User: How can a nanobody grip a stretch of beta strands where methionines and tyrosines lie beside charged and polar side chains? It has to cover greasy surface without stranding groups that prefer water. The target is Prostate and testis expressed protein 4, from Hystricomorpha.

Target sequence: MGVLAQVRHKQGLDKKGSEKIHTSEHPVKKMYTLLLLSFSLLGLREVRSLRCNTCIYSQQSRCMQGEGFCLAKNDEACATIYYYKSNEHLYSTHMCKYRCKEEHGRRGDLMRVTMCCYKNLCNIA

Starting nanobody: QVQLQESGGGLVQPGGSLRLSCAASGLTNSIRFMGWFRQAPGKEREFVAMISRSSGTTDYADSVKGRFTISRDNGKNTVYLQMDSLKPEDTAVYYCAAITLRVSPGGRQRVEFSWGQGTQVTVSS

Backbone model:
Amino acid sequence: MGVLAQVRHKQGLDKKGSEKIHTSEHPVKKMYTLLLLSFSLLGLREVRSLRCNTCIYSQQSRCMQGEGFCLAKNDEACATIYYYKSNEHLYSTHMCKYRCKEEHGRRGDLMRVTMCCYKNLCNIA
Amino acid sequence: QVQLQESGGGLVQPGGSLRLSCAASGLTNSIRFMGWFRQAPGKEREFVAMISRSSGTTDYADSVKGRFTISRDNGKNTVYLQMDSLKPEDTAVYYCAAITLRVSPGGRQRVEFSWGQGTQVTVSS
């Protein structure tokens, strides 16, 4: 919903509450109603750029270095990669990640967990 | 929270087999991975095997590939570790682990590890 059209609805009072809202008697009002529906449908179906957090290094829910954001390209999701030693979180990284898959792996004696999410800025430090 | 209950450990001769089980209870819908780690006396806990809840994809430590098989019970939150061709170096306490994802109302994601109590596996020549 990028532009809010200024609409003034001046319709008479409904009698007894059960009456439906008239579709417009005027060609202009009917067209304006269709334009509003069209904008709503476009807003619902608009291709949205997925925005993700970036961070080179985060600890204790704070980005310590490289805080920013990226716009996910096709086939990218927002990702967080968590690094643990045993069950103690050491640090995380946050990025737009190509073909992100939820996965577990290892980096030396560190455990690595990748999580993916698909809402704007969902990969919060 | 998630609670993990392990079973199936014991004493076995080299070349023998054991099957470990781990049943998860509690907030099990948060589980994203389940698997096994082990800890020999005087050593750090090390990864053995992991299975993804959503995809069923498995991962194994190099030391157990071809000998151990991780699987899960369909529709239940139970995972199994079939251990074949056991060697004395497989002697350890085996811990079930669950990797959970918690999403707060603000969309913040938290990855947590839950651990079982451990079950002893002893391979004695």
């Amino acid at each position: 919903m990028g532009v809010l059209a200024q609409v003034r609805h001046k319709q008479g009072l409904d009698k007894k509450g059960s009456e439906k809202i008239h579709t417009s008697e005027h060609p202009v009002k009917k067209m304006y109603t269709l334009l509003l529906l069209s904008f709503s449908l476009l807003g619902l179906r608009e291709v949205r750029s997925l925005r993700c957090n970036t961070c080179i290094y985060s600890q204790q829910s704070r980005c310590m270095q490289g805080e920013g954001f990226c716009l996910a390209k096709n086939d990218e999701a927002c990702a967080t990669i968590y690094y643990y030693k045993s069950n103690e979180h050491l640090y995380s990284t946050h990025m737009c990640k190509y073909r992100c898959k939820e996965e577990h792996g290892r980096r030396g004696d560190l455990m690595r967990v990748t999580m993916c999410c698909y809402k704007n800025l969902c990969n919060i430090a | 929270q998630v609670q993990l209950q392990e079973s199936g450990g014991g004493l076995v001769q080299p070349g023998g087999s054991l099957r470990l089980s781990c049943a998860a209870s509690g907030l099990t819908n948060s589980i994203r991975f389940m698997g096994w780690f082990r800890q020999a006396p005087g050593k750090e806990r090390e990864f053995v095997a992991m299975i993804s809840r959503s995809s069923g994809t498995t991962d194994y430590a190099d030391s157990v590939k071809g000998r151990f098989t991780i699987s899960r019970d369909n529709g239940k939150n139970t995972v199994y570790l079939q251990m074949d061709s056991l060697k004395p170096e497989d002697t350890a306490v085996y811990y079930c682990a669950a990797i959970t994802l918690r999403v707060s109302p603000g969309g913040r994601q938290r990855v947590e590890f839950s651990w079982g109590q451990g079950t002893q596996v002893t391979v004695s020549s």

Advisor: The structures and changes in binding here are all predictions, not measurements. Each mutant is compared with the baseline, the best design so far. Numbering runs sequentially along each chain, without an antibody scheme.

User: What do M50L in CDR2 and G106E in CDR3 do?

Advisor: Predicted affinity falls, so the starting design remains the baseline. Leucine rests against target H104 as methionine does, and binder residue 106 only grazes target I124 either way. These contacts do not explain the loss.

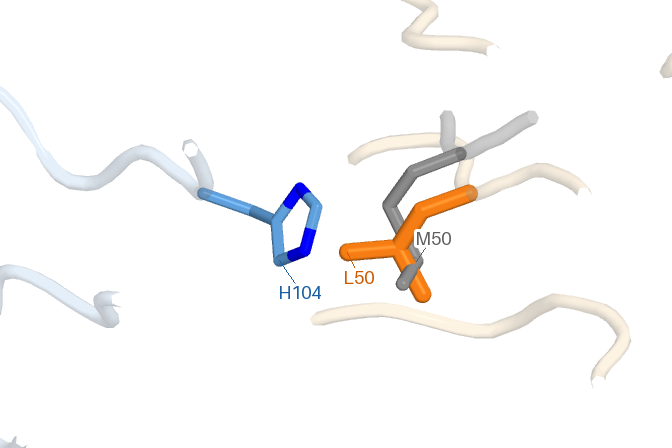
M50L beside target H104, with the old side chain gray, the new one orange and the target blue. These views use one predicted model apiece and draw its polar contacts as dashes; a bond that most other predictions lack is treated as absent in the text.

User: What about V111W and F113L, both in CDR3?

Advisor: This mutant is far less likely to bind, by the model. In the baseline, binder V111 sits against target Y82, Y84 and M115, with a backbone hydrogen bond to Y84, while binder F113 meets target Y84 and M111. The mutant cannot be placed reliably. Tryptophan may crowd the site, or leucine may cover too little.

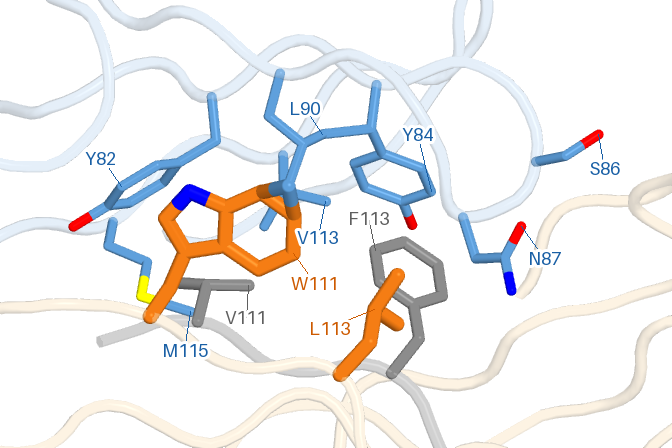
V111W and F113L near target Y82, Y84, V113 and M115.

User: And R32L in CDR1 with R108K in CDR3?

Advisor: Predicted affinity falls sharply. Binder R32 normally touches target M115 and forms a salt bridge with E102, while binder R108 lies against target I124 and hydrogen bonds to the A125 backbone. No dependable complex emerges for the mutant. Leucine cannot pair with an acid, and lysine has less reach than arginine, so either could contribute.

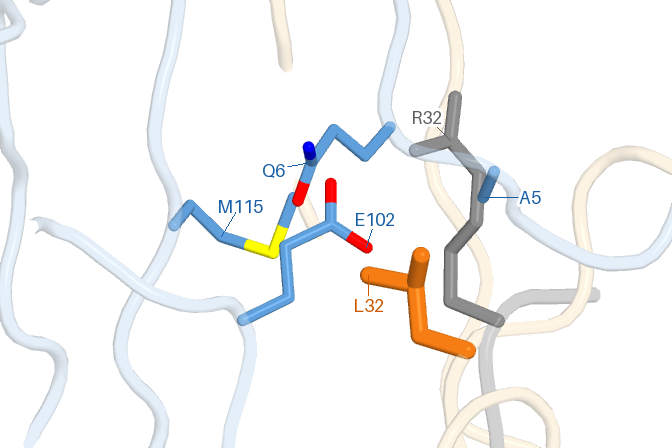
R32L with target E102 and M115.

User: How does F33N in CDR1 fare with F113M?

Advisor: By the model, binding becomes much less likely. Two aromatic rings disappear: binder F33, lying along target E102, E103 and H104, and binder F113, against target Y84 and M111. The mutant's position is uncertain, and the loss cannot be assigned to one ring.

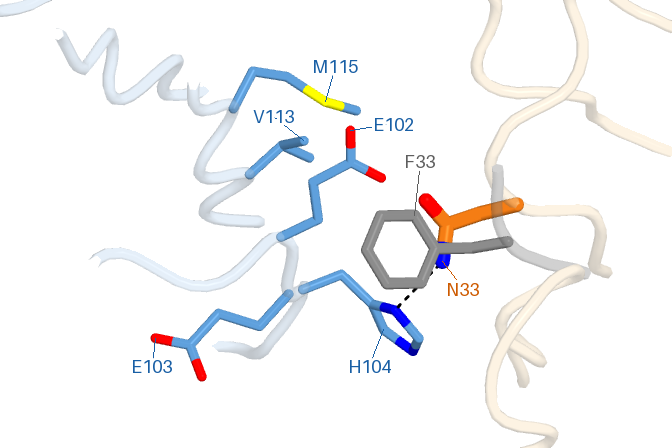
F33N beside target E102, E103 and H104.

User: Suppose F33M comes with G107V and V111M in CDR3?

Advisor: There is a large fall in predicted affinity. The mutations alter the ring on target E102 to H104, a glycine skimming target C122 and I124, and the valine beside target Y82, Y84 and M115. All three replacements are hydrophobic, which hints that shape matters, but there is no trustworthy arrangement to inspect.

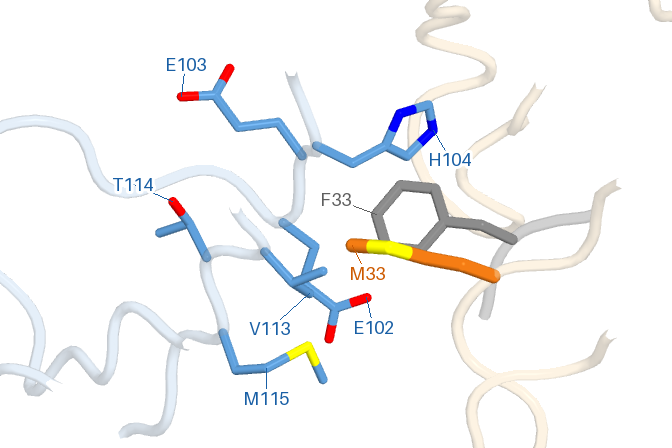
F33M near target E102, E103, H104 and M115.

User: What happens with R32L and R108L?

Advisor: Predicted affinity falls steeply. Leucine side chains can supply neither the salt bridge to target E102 nor the hydrogen bond to target A125, and the model finds no convincing fit.

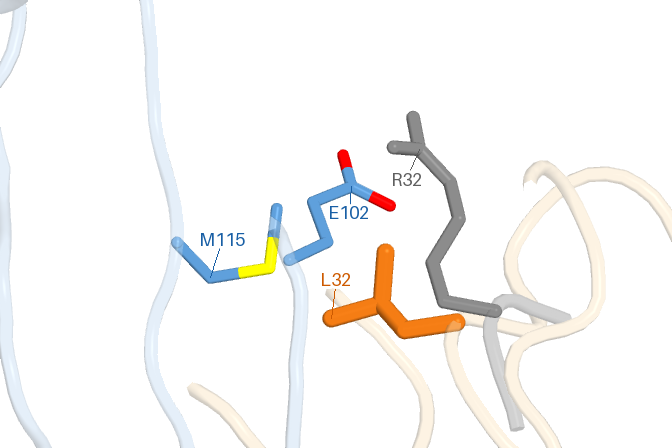
R32L next to target E102 and M115.

User: And R32N with R108V?

Advisor: The model makes this mutant far less likely to bind, leaving the baseline unchanged. Its placement is unresolved. Asparagine is polar but short and neutral, probably a poor substitute opposite target E102, although valine also gives up arginine's ability to bond with target A125.

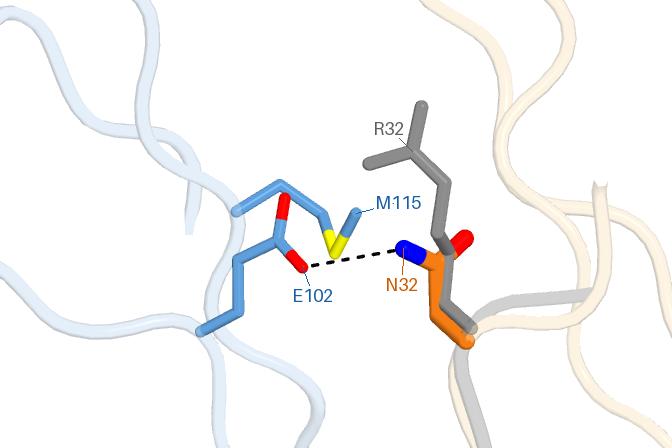
R32N alongside target E102 and M115.

User: What does F113Y do alone?

Advisor: Predicted affinity rises greatly, and this mutant becomes the baseline. Tyrosine keeps the contact with target Y84 but loses that with M111. Elsewhere, target R106 gains a salt bridge with binder D59 and a hydrogen bond from its contact with the binder Y60 backbone, though it also nears the like charge of binder K65. The added hydroxyl has no evident partner, so the benefit may come from a shift in how the nanobody sits.

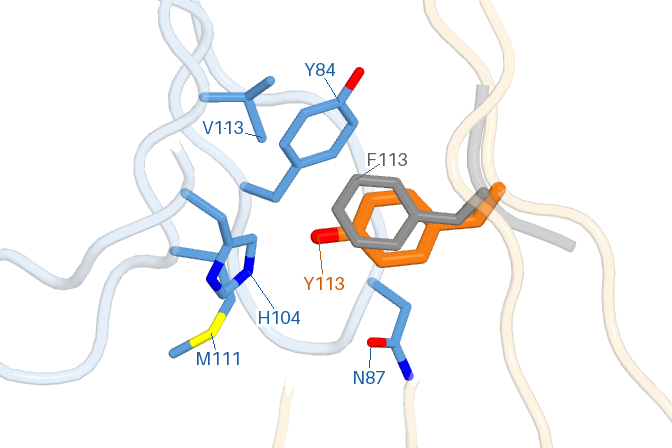
F113Y among target Y84, N87 and M111.

User: From there, what about R108G and Y113W?

Advisor: Binding is more likely, by the model, and both mutations enter the baseline. Tryptophan lies against target Y84 and M111 and hydrogen bonds to Y84. Glycine gives up arginine's contacts, here with target S61 and A125, but neighboring binder Q109 now meets target C117 and pairs backbones with C122. Binder F33 also reaches target V113, while the newly acquired contacts at target R106 disappear. The larger ring, a more flexible loop or both could account for the gain.

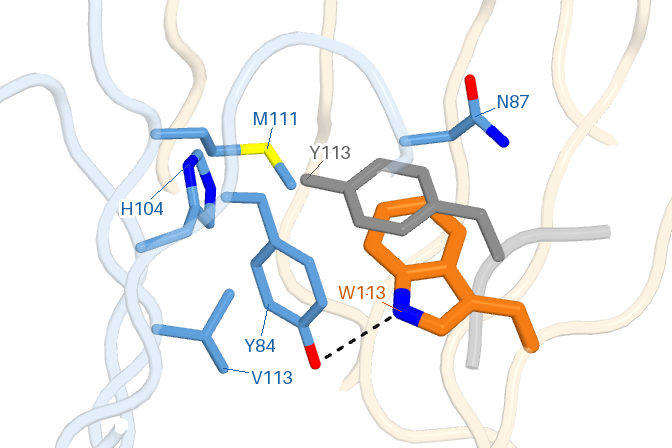
Y113W with target Y84, N87 and M111.

User: How do T58I and D59E in CDR2 compare?

Advisor: Predicted affinity is about level, and neither is kept. Binder residue 58 hardly reaches target H104 in either form. The longer acid at 59 settles against target H104 and G105, which aspartate only brushes, with no apparent benefit.

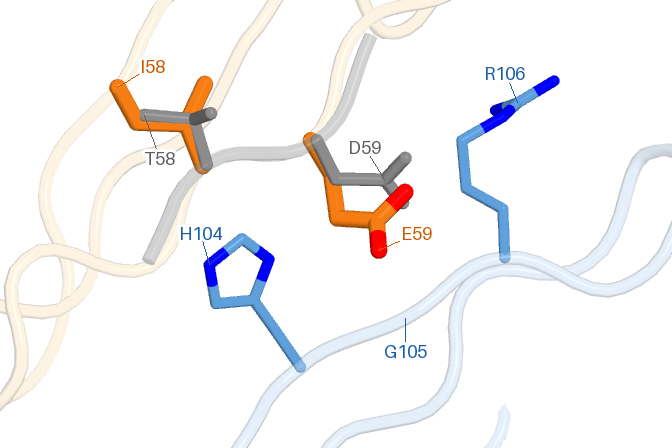
T58I and D59E beside target H104, G105 and R106.

User: What comes of D59Y with W113M?

Advisor: Predicted affinity falls. Methionine still touches target Y84 and M111 but lacks the hydrogen bond to Y84, a plausible cost. The new tyrosine leans on target H104. Binder I99 replaces binder F33 against target V113, and binder F47 loses target R106, so the cause may be shared.

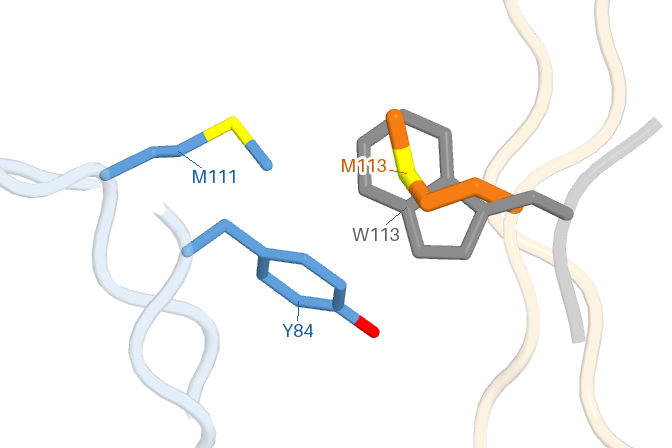
W113M near target Y84 and M111.

User: And M50G with S52R, in CDR2?

Advisor: This pair is much less likely to bind, by the model. Glycine removes methionine's packing against target H104 and M111. Arginine, where serine scarcely reaches target H104, rests on it and hydrogen bonds to the target E102 backbone. However, binder R32 loses packing with E102, and binder F33 with target E103 and V113. A cavity or the bulky arginine may unsettle CDR1.

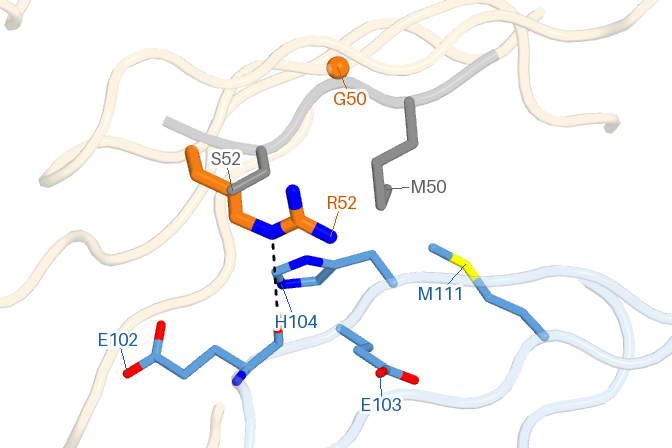
M50G and S52R with target E102, E103, H104 and M111.

User: What does R32I do by itself?

Advisor: Predicted affinity falls a long way. Isoleucine preserves packing against target E102 and M115, but the salt bridge goes, as does the packing of binder Q109 on target C117. This single mutation suggests that hydrophobic contact cannot replace a positive charge near E102.

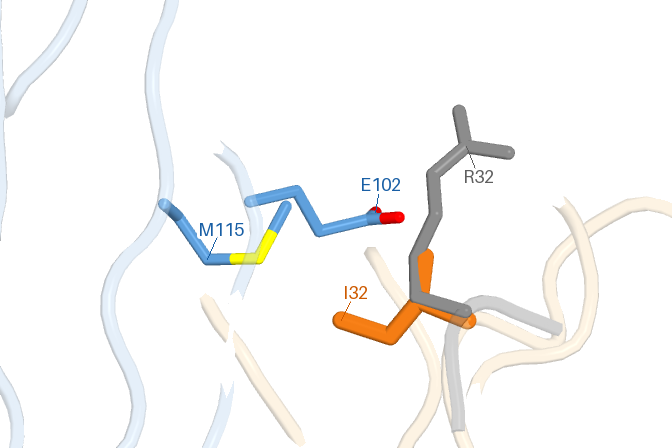
R32I beside target E102 and M115.

User: And F33K?

Advisor: By the model, the mutant is far less likely to bind. The baseline ring spans target E102, E103, H104, V113 and M115, whereas the lysine mutant has no well-defined placement. Despite the nearby acids, a flexible positive chain seems a poor replacement for that broad surface.

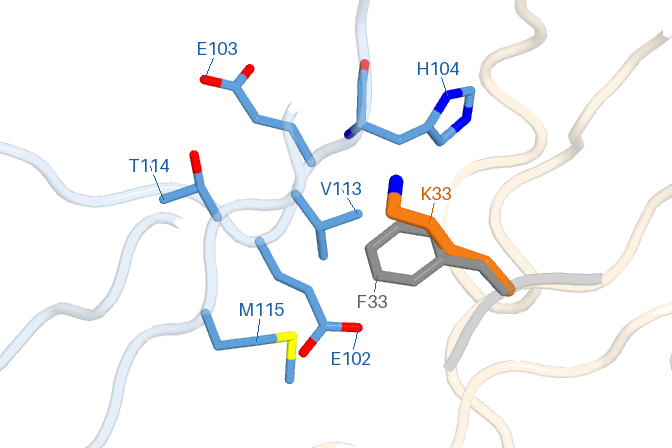
F33K laid onto the baseline's pose, near target E102, E103, H104, V113 and M115.

User: What about F33Y together with I51R and S52Q?

Advisor: Predicted affinity rises, and all three join the baseline. Tyrosine retains the ring's contacts except target V113 and adds a hydrogen bond to the target H104 backbone. Glutamine reaches further than serine, bonding to both backbone and side chain of target E102. Binder residue 51 goes from grazing H104 to having no stable contact. Binder D59 gains a hydrogen bond to H104 and a salt bridge with target R106, although binder M50 leaves H104 and binder E44 approaches the like-charged target D109. The new polar bonds plausibly explain the gain, but no single mutation can take the credit.

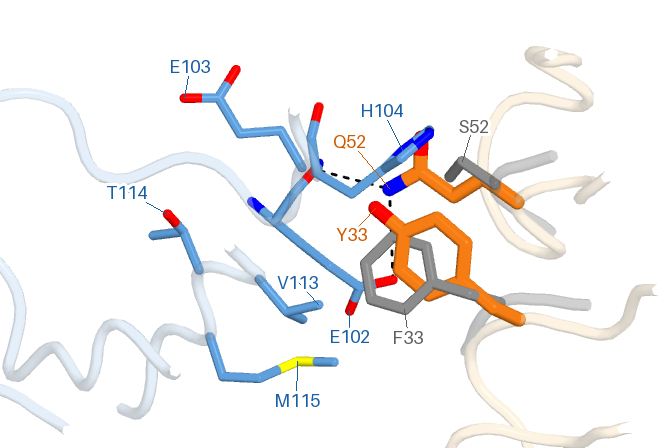
F33Y and S52Q beside target E102, E103, H104 and M115.

User: How does Y33G fare with L101I in CDR3?

Advisor: The result is a fall in predicted affinity. Glycine loses the ring's packing and hydrogen bond, leaving a glancing contact with target H104. Binder M50 and Q52 move against H104, perhaps compensating in part, but the hydrogen bonds from Q52 to the target E102 side chain and from binder D59 to H104 vanish. Binder residue 101 touches target M115 either way, so the missing ring is the likelier cause.

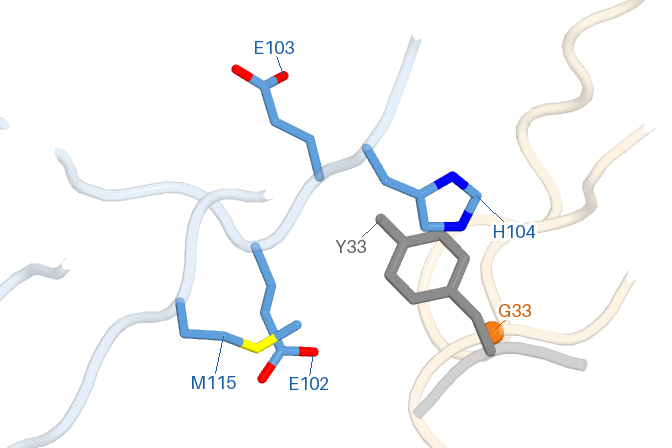
Y33G with target E102, E103, H104 and M115.

User: What is the effect of W113L?

Advisor: The model rates it less likely to bind, so tryptophan stays. Leucine touches target Y84 but cannot hydrogen bond to it, and target M111 loses contact with both this position and binder F47. Ring size and polarity may both matter.

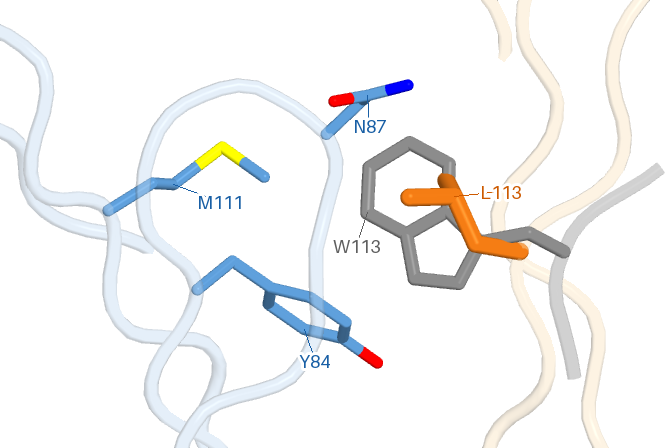
W113L near target Y84, N87 and M111.

User: Which design comes out best, and what does this target want?

Advisor: The best carries F33Y, I51R, S52Q, R108G and F113W relative to the start, with much higher predicted affinity and a confidently modelled interface.

Final nanobody: QVQLQESGGGLVQPGGSLRLSCAASGLTNSIRYMGWFRQAPGKEREFVAMRQRSSGTTDYADSVKGRFTISRDNGKNTVYLQMDSLKPEDTAVYYCAAITLRVSPGGGQRVEWSWGQGTQVTVSS

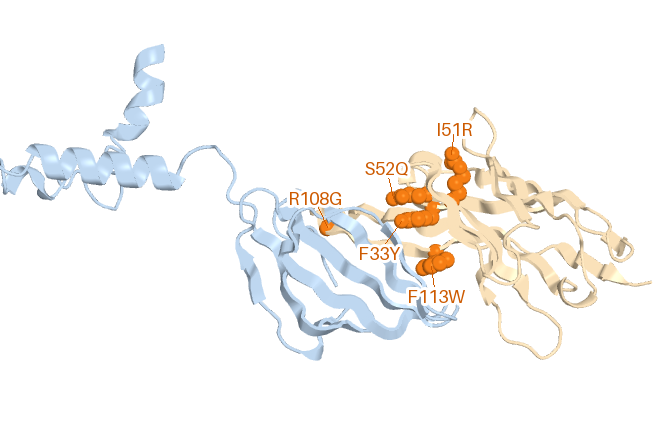
The whole final complex, with the target pale blue, the binder pale orange and side chains that differ from the start as orange spheres.

The predictions favor aromatic rings bearing a polar group at two binder positions: tyrosine at 33, along target E102 to H104 and M115, and tryptophan at 113, against target Y84 and M111. They also favor arginine at 32 beside target E102, although the final model shows packing there without the earlier salt bridge.

Around these, binder Q52 bonds to target E102, binder D59 to target H104 and R106, and binder Q109 and R110 to the backbone near the target's C terminus. Binder F47, L101 and V111 supply hydrophobic cover over target M111, M115 and Y82. None of these is mutated alone, so their individual requirements are less certain, as are the contributions of binder R51 and G108.

The predictions argue against neutral replacements at binder position 32 and nonaromatic ones at 33 or 113. More tentatively, since the evidence comes from combined mutations, they discourage enlarging binder V111 or replacing binder M50 with leucine or glycine.